Scientist: A phenylalanine at the end of a helix marks this site on a DUF2240 family protein from Methanolacinia. Facing it is a helical minibinder of 75 residues.

The target sequence is MTLQMTIAAPFRNMGRNRLKKSEIVFYLAIDRHWMNREQAEKVISMADAEGLIRKEGDYFSIPEEFSKIDIPLGYKPSSEIFEKKDPVESLAAAIAEKNGIEINAVISEMNALMEDEFDGNLLPEAAIVILAREYGVGFEEYLDELKKSIGKID

The starting binder is SLEEKFDKLVDELGDDDSEVKKYSSVGDKLVKILKEFAEEDEEDDEDEEAFAEILMMQYMRLYRILLKLLEKRKQ

A model of the two together, with the target as the first chain:
């Protein structure tokens, strides 16, 4: 949601559904001073990866429905928009969605598994995979990111 | 095998230490889970291989913790 508000802002401000990369960067980094140029380019890359905008030659386009969202008065993006999604959280969301339960319930079960059965010596990456198997949710697509997450700890 | 090395390391450290007991218990639980899934009669399953890989990485972490603990005691 906050990434969508951040990327939609320059399109809303200029009244267009298509902007050059330089125009988006200028708005985010120069006009609003929300971030530096490198961070503005990262926002563009993340929004493209999530399908919020699409590269069309020298332009990025935004579907009108994504640009029409309500942006609160005084909105400023937080540093949280630059955080990569945790593969543990991503898999927890997939478990929650497929089973029709809240992600917070999945996280609570994961924490209980880590603390109650493994005395806090089980990594979240291992705990969530155990839960995914219990709920019958495939997790192979998360494997590379889970391995990277474990490797950063070591 | 890694399980044999792990068990040998626990023996060297002594299982009467509360920290060593904890890590040994978690290691035994992980091995039990891995053996139970290896014994399941399922066709080639990519998720099962991924499951085993993640749990083995967790087991390796415990092994390295114990190895560091043993190295400290030798100093």
């Amino acid at each position: 949601m906050t990434l969508q508000m951040t990327i939609a802002a320059p399109f809303r401000n200029m009244g267009r559904n298509r902007l050059k990369k330089s125009e988006i960067v200028f708005y985010l980094a120069i006009d609003r001073h929300w971030m530096n140029r490198e961070q503005a380019e990262k926002v563009i890359s993340m929004a493209d990866a999530e399908g919020l905008i699409r590269k069309e030659g020298d332009y990025f386009s935004i579907p009108e429905e994504f640009s029409k969202i309500d942006i609160p008065l005084g909105y400023k993006p937080s540093s949280e928009i630059f955080e990569k999604k945790d593969p543990v959280e991503s898999l927890a969301a997939a478990i929650a969605e497929k089973n029709g339960i809240e992600i917070n319930a999945v996280i609570s079960e994961m924490n209980a598994l880590m603390e109650d059965e493994f005395d806090g010596n089980l990594l979240p990456e291992a705990a969530i995979v155990i839960l995914a198997r219990e709920y019958g949710v495939g997790f192979e697509e998360y494997l590379d990111e889970l391995k990277k997450s474990i490797g950063k700890i070591d | 095998s890694l399980e044999e090395k792990f068990d040998k390391l626990v023996d060297e450290l002594g299982d009467d230490d509360s920290e060593v007991k904890k890590y040994s218990s978690v290691g035994d639980k992980l091995v039990k889970i891995l053996k139970e899934f290896a014994e399941e009669d399922e066709e080639d399953d990519e998720d099962e291989e991924a499951f085993a890989e993640i749990l083995m990485m967790q087991y390796m972490r415990l092994y390295r913790i114990l190895l560091k603990l043993l190295e400290k005691r030798k100093q």

How do they meet?

Colleague: All the structures and binding effects here come from computation, and none is measured. The binder's second helix lies against that phenylalanine, target Phe118. Its third helix covers a nonpolar patch bordered by target Arg133, Glu140, Lys147 and Asp154. I'll flag the target's residues, so all others are the binder's. Each mutant is made from, and compared with, the incumbent, the best design so far.

Scientist: What comes of asparagine in place of Gln58 and leucine in place of Ile65, in the third helix?

Colleague: The pair is predicted to strengthen binding, and this mutant becomes the incumbent. The shorter amide keeps the hydrogen bonds to the backbone of target Asn121 and Leu123, while position 65 still has no steady contact. Ile33 now meets target Phe118, so the binder may sit a little differently.

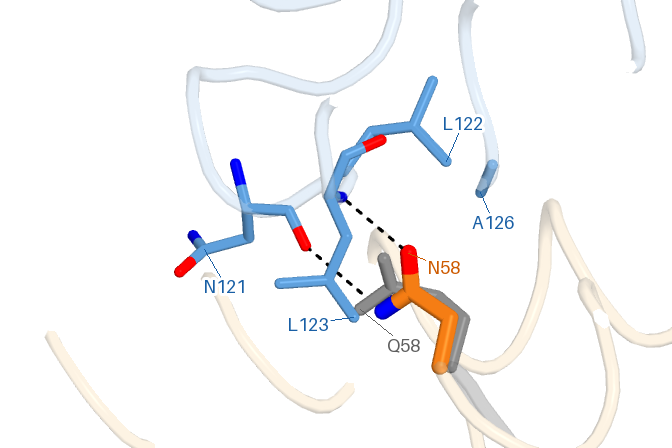
Asparagine in place of Gln58 beside target Asn121, Leu122, Leu123 and Ala126, with the old side chain gray, the new one orange and the target's residues blue. The close-ups each come from a single predicted structure, whose polar contacts are dashed; the text goes by what most predictions agree on, which may be fewer bonds.

Scientist: And valine in place of Glu46, with aspartate in place of Phe51, earlier in that helix?

Colleague: Predicted binding is reduced, so the incumbent stays. Asp51 forms a salt bridge with target Arg133 but gives up the ring's packing against target Val129 and Ile130, probably a poor trade. Position 46 also loses touch with target Glu140, as does Asp47's hydrogen bond.

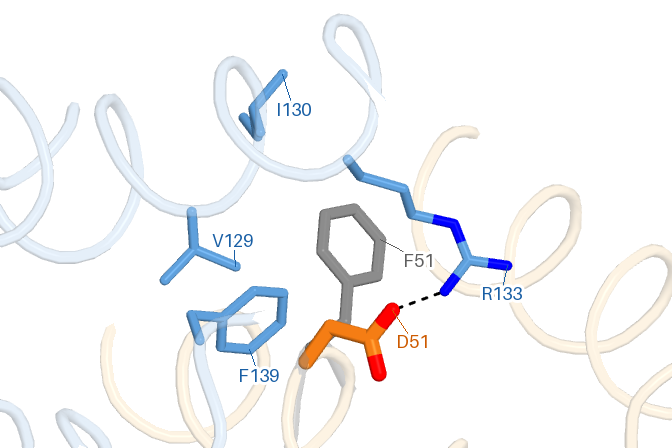
Aspartate in place of Phe51, with target Val129, Ile130, Arg133 and Phe139.

Scientist: How about phenylalanine in place of Glu36 and glutamine in place of Met60?

Colleague: They are predicted to be tolerated, with no gain, and aren't kept. Neither helical position touches the target steadily before or after, which may be why their chemistry matters little.

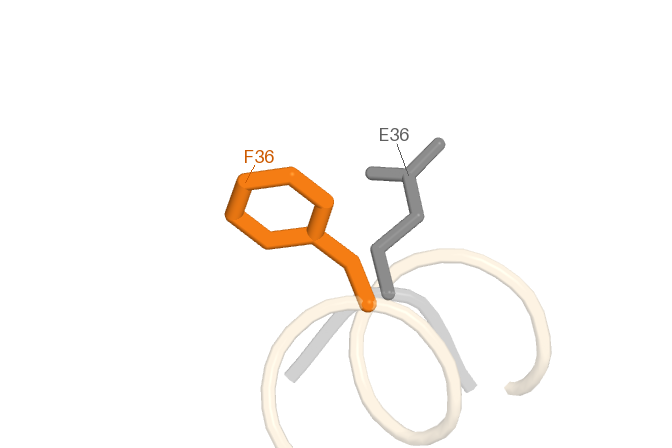
Phenylalanine in place of Glu36, with no target residue near enough to draw.

Scientist: Tryptophan in place of Glu40, in the loop, and lysine in place of Glu46?

Colleague: Predicted binding is essentially unchanged, and so is the incumbent. Lys46 removes a like-charge pairing with target Glu140, and Trp40 brushes target Arg133. However, Ile33 leaves target Phe118 and Phe37 leaves target Arg133, so gains and losses may cancel.

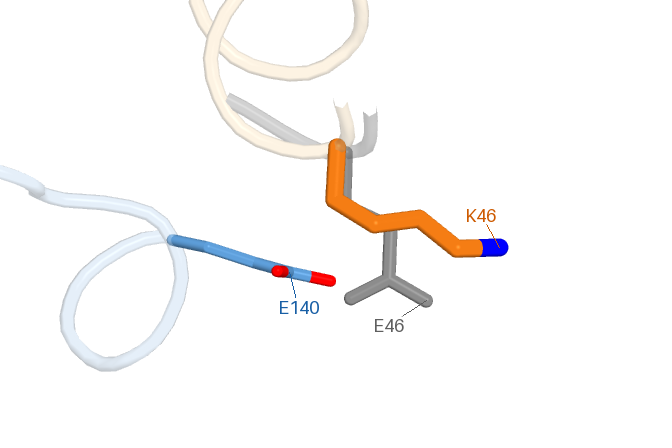
Lysine in place of Glu46, beside target Glu140.

Scientist: What about glutamate in place of Lys29 and aspartate in place of Glu40?

Colleague: That mutant is disfavored by the calculation and dropped. Glu29, in the second helix, still rests on target Phe118 but lacks lysine's hydrogen bond to the backbone of target Glu117. A carboxylate cannot donate that bond, and Asp40's new salt bridge with target Arg133 apparently doesn't compensate.

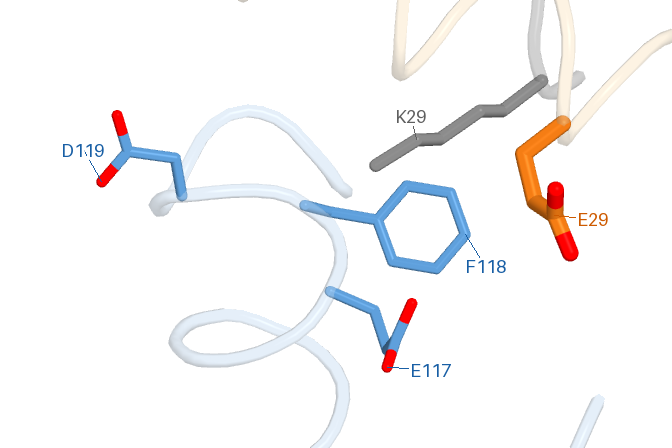
Glutamate in place of Lys29, with target Glu117, Phe118 and Asp119.

Scientist: Suppose we have valine in place of Ile33 and histidine in place of Arg61.

Colleague: The mutant is about level by the score, and the incumbent stands. The smaller Val33 only grazes target Phe118, while His61 keeps target Leu123 but no longer reaches target Ile153. Those trimmed contacts seem to cost little.

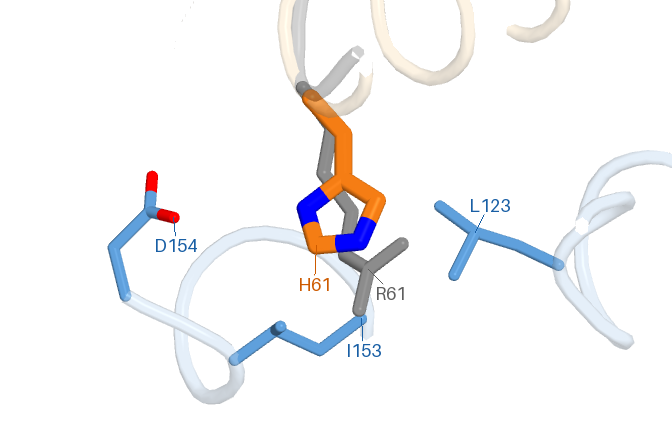
Histidine in place of Arg61, with target Leu123, Ile153 and Asp154.

Scientist: And serine in place of Tyr23, with tryptophan in place of Lys29?

Colleague: Predicted binding is greatly reduced, and both are discarded. The mutant has no reliable modelled placement, so I can't describe new contacts. Tyr23 lies against target Asn121 in the incumbent, and Lys29 bonds to target Glu117. Losing either interaction, or having to fit a bulky indole, could be responsible.

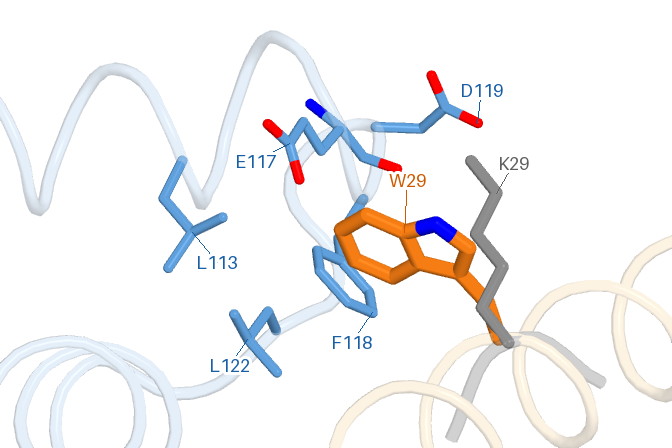
Tryptophan in place of Lys29, laid onto the earlier design's pose near target Glu117, Phe118 and Asp119.

Scientist: What happens with glutamine in place of Lys22 and alanine in place of Glu48?

Colleague: This mutant is superior by the score and takes over as incumbent. The contacts don't explain why: before and after, position 22 merely skims target Asn121, and position 48 target Arg133.

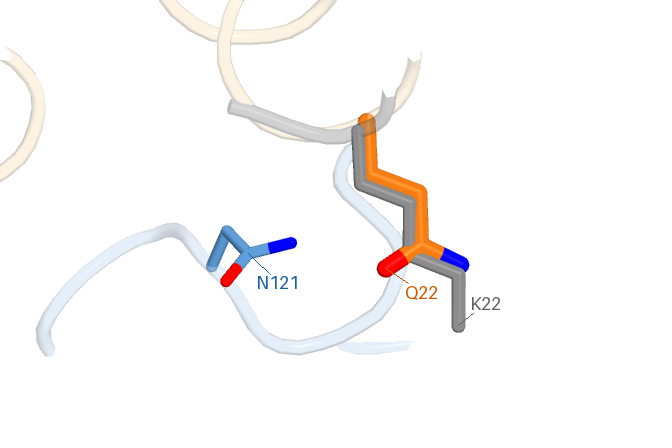
Glutamine in place of Lys22, near target Asn121.

Scientist: Aspartate in place of Glu53, together with glycine in place of Arg61?

Colleague: The combination is predicted to weaken binding and is set aside. Asp53 preserves the salt bridge with target Lys147, so suspicion falls on Gly61. It loses the packing against target Leu123 and Ile153, whereas histidine keeps part of it, and glycine also tends to destabilize helices.

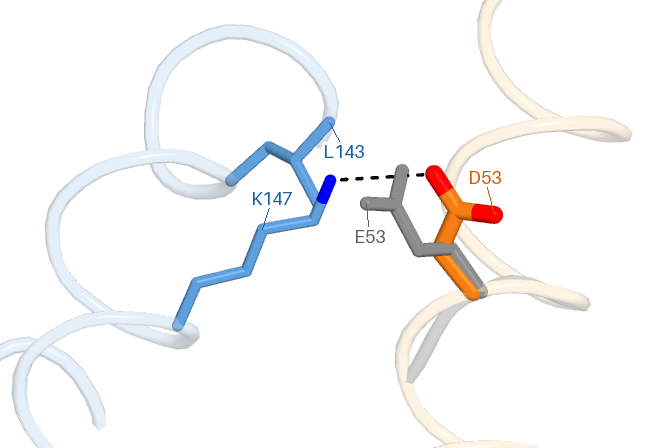
Aspartate in place of Glu53, with target Leu143 and Lys147.

Scientist: How do alanine in place of Val26 and methionine in place of Ile33 fare?

Colleague: Together they are predicted to be advantageous, and both carry forward. Ala26 eases away from target Phe118 and Asn121, while the long, flexible Met33 spans target Phe118 and Ile130. Gln22 now meets target Asp119, and Leu62 target Asn121. Redistributing bulk along the second helix may improve the fit.

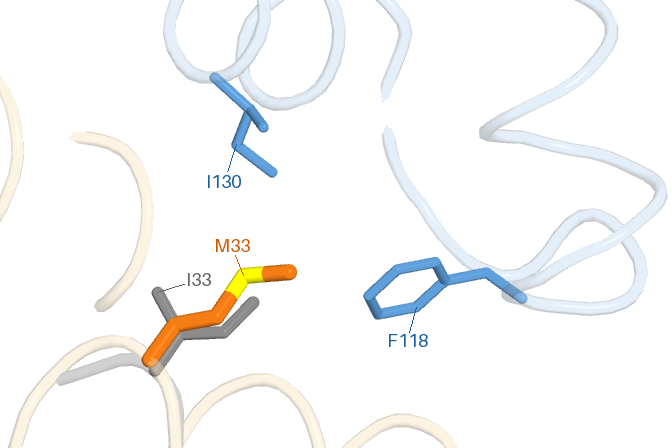
Methionine in place of Ile33, with target Phe118 and Ile130.

Scientist: What of phenylalanine in place of Leu30 and tryptophan in place of Met57?

Colleague: They are predicted to be severely damaging, so the incumbent remains. Phe30 keeps target Phe118 and adds target Leu122, and Trp57 touches target Lys147 and Ile150 as methionine does. Hydrogen bonds to target Asp119 appear, but Lys29 loses its bond to target Glu117, and Met33 leaves target Ile130. The larger rings may push the second helix out of position.

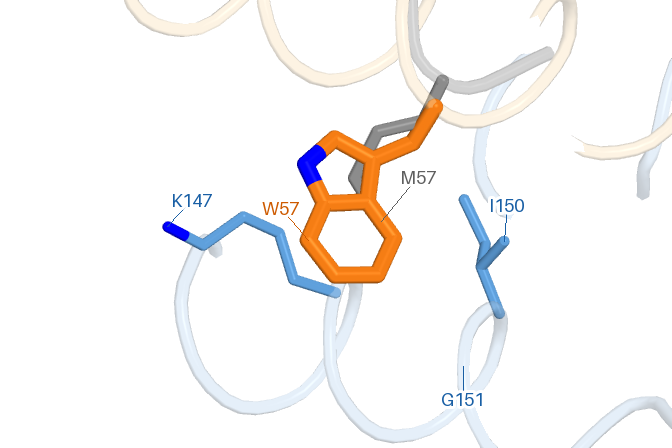
Tryptophan in place of Met57, with target Lys147, Ile150 and Gly151.

Scientist: And glutamine in place of Glu40, with alanine in place of Leu62?

Colleague: By the score this mutant is inferior, and it isn't kept. In the incumbent, Glu40 now has a salt bridge with target Arg133, which glutamine reduces to a hydrogen bond. Ala62 falls short of target Asn121. Either loss could matter, even though Glu42 picks up a salt bridge to that arginine.

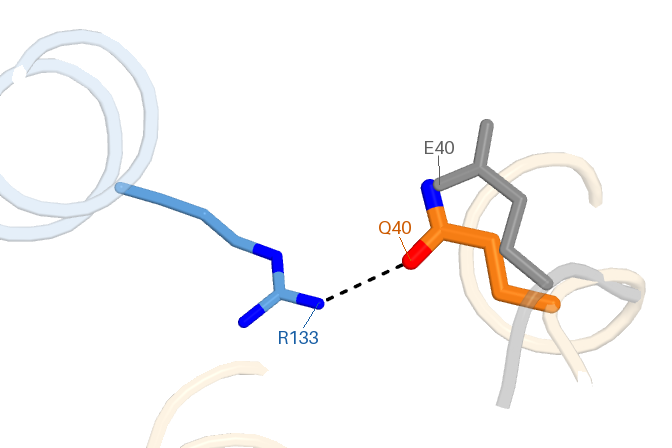
Glutamine in place of Glu40, beside target Arg133.

Scientist: Phenylalanine in place of Leu30 again, now with aspartate in place of Ile54?

Colleague: The calculation strongly disfavors it and yields no trustworthy arrangement, so it is dropped. Ile54 nestles among target Ala126, Val129, Leu143, Leu146 and Ile150, where burying a charge should be costly. Yet Phe30 appears in another heavily disfavored mutant, so aspartate can't take all the blame with certainty.

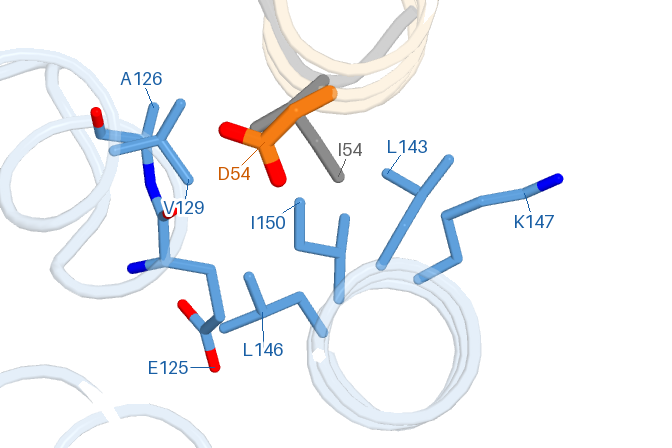
Aspartate in place of Ile54, with target Ala126, Val129, Leu143, Leu146 and Ile150.

Scientist: What about phenylalanine in place of Ala50 and isoleucine in place of Leu55?

Colleague: Predicted binding is about unchanged, and neither is adopted. Phe50 keeps target Phe139 and Leu143 and adds target Glu140, while Ile55 settles against target Ile130. Meanwhile Met33 loses target Phe118 and Ile54 loses target Leu146, so packing seems to be traded rather than gained.

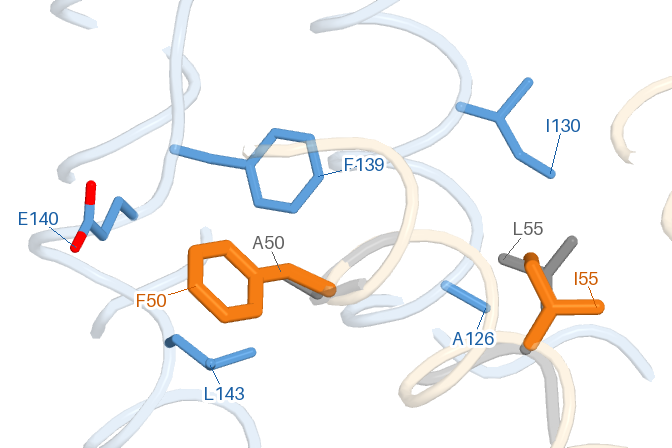
Phenylalanine in place of Ala50 and isoleucine in place of Leu55, with target Ile130, Phe139, Glu140 and Leu143.

Scientist: Then tyrosine in place of Phe37 and arginine in place of Glu43?

Colleague: Predicted binding is improved, giving a new incumbent. Tyr37 lies against target Arg133 just as phenylalanine does, and loop position 43 has no steady contact either way. Glu53 shifts its packing from target Lys147 to target Leu143, but the contacts offer no clear explanation.

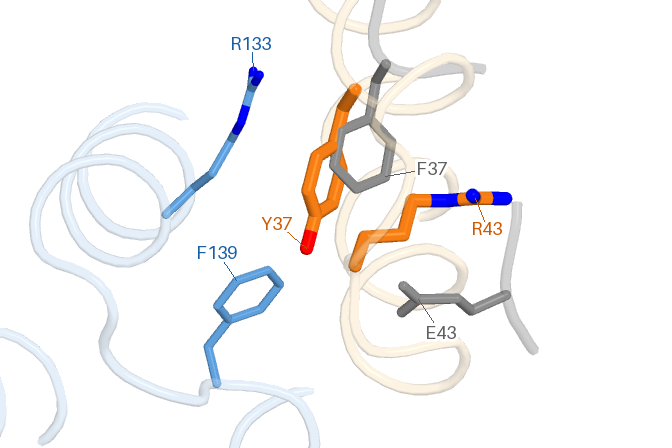
Tyrosine in place of Phe37 and arginine in place of Glu43, with target Arg133 and Phe139.

Scientist: How about glutamate in place of both Asp47 and Phe51?

Colleague: That is predicted to weaken binding, and the incumbent holds. Glu47 keeps the backbone hydrogen bond to target Phe139 but loses the one to target Glu140. Glu51 pairs with target Arg133 while giving up target Ile130 and Phe139. Again a salt bridge seems a poor substitute for the ring, though neither mutant isolates position 51.

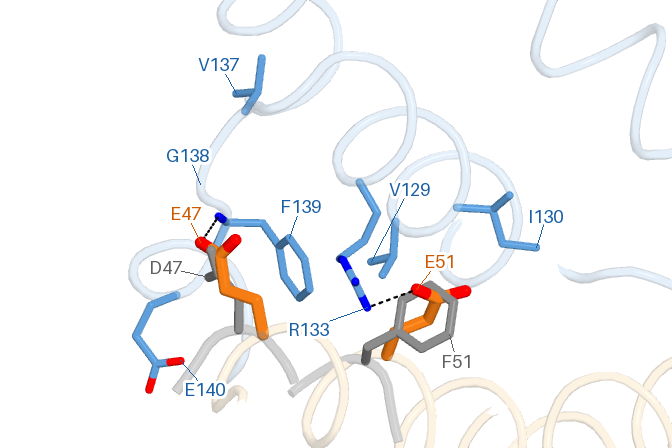
Glutamate in place of Phe51 and Asp47, with target Val129, Ile130, Arg133, Phe139 and Glu140.

Scientist: Glutamine in place of Glu46 and lysine in place of Arg64?

Colleague: The substitutions are predicted to be tolerated without benefit, so they aren't retained. Gln46 removes the like charge beside target Glu140, but positions 61 and 64 both lose their salt bridges with target Asp154. These effects may offset each other, or may simply be small.

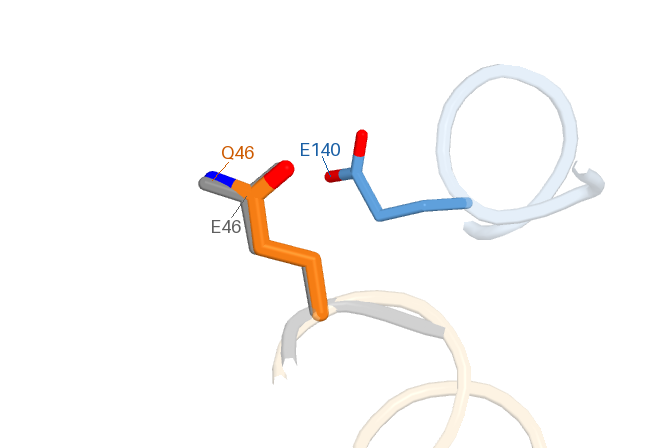
Glutamine in place of Glu46, beside target Glu140.

Scientist: And histidine in place of Leu30, with lysine in place of Glu36?

Colleague: This mutant is far inferior by the score and is discarded. His30 still touches target Phe118, but Ala26 and Met33 come away from that ring. Position 36 loses only a glancing contact with target Arg133, so the likelier cause is a polar ring disturbing the nonpolar cluster.

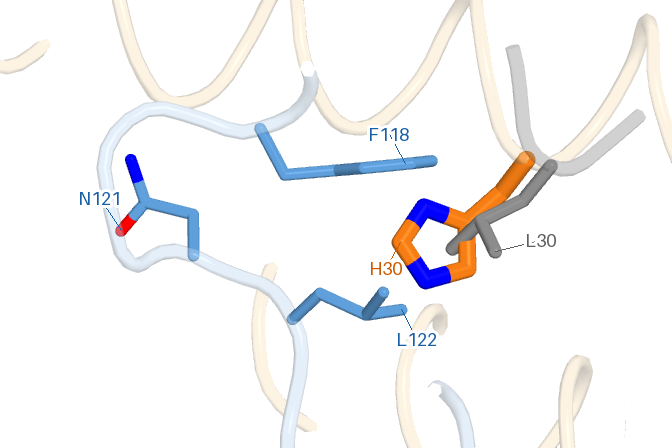
Histidine in place of Leu30, with target Phe118, Asn121 and Leu122.

Scientist: Which design comes out best overall?

Colleague: The incumbent carrying Gln22, Ala26, Met33, Tyr37, Arg43, Ala48, Asn58 and Leu65. It is far superior to the start by the score, and its interface is predicted with confidence.

Its sequence is SLEEKFDKLVDELGDDDSEVKQYSSAGDKLVKMLKEYAEEDERDDEDAEAFAEILMMNYMRLYRLLLKLLEKRKQ

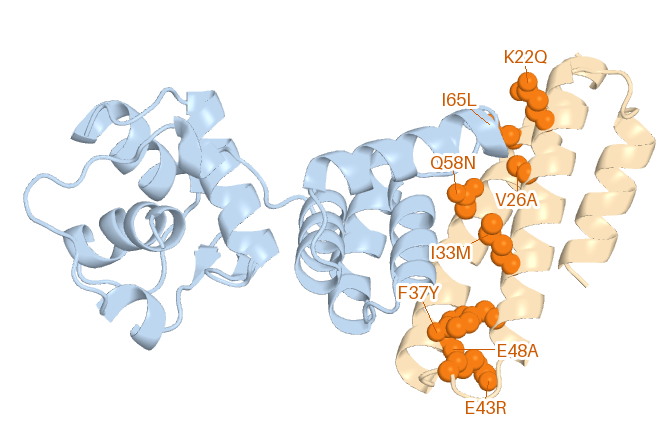
The whole final complex, with the target pale blue, the binder pale orange and the side chains that differ from the start as orange spheres.

Scientist: So what does this target want from a binder?

Colleague: Since the substitutions come in pairs, lessons about single positions are inferences. Around target Phe118, the predictions favor a small Ala26, an aliphatic Leu30 and a flexible Met33, with Lys29 donating a hydrogen bond to the target's backbone. On the third helix they favor an aromatic Phe51 and nonpolar Ile54 and Met57 over the hydrophobic patch, with Leu62 reaching target Asn121. Short polar side chains, Asp47 and Asn58, bond to backbone in the target's loops. At the rim, the favored design sets Tyr37 and Glu40 against target Arg133, Glu53 against target Lys147, and Arg61 and Arg64 against target Asp154, though several rim changes are tolerated.

The predictions disfavor mutants with acids at 51 or 54, rings at 30, glycine at 61, or glutamate or tryptophan at 29. They also argue against gaining a salt bridge at the expense of nonpolar packing or a backbone hydrogen bond.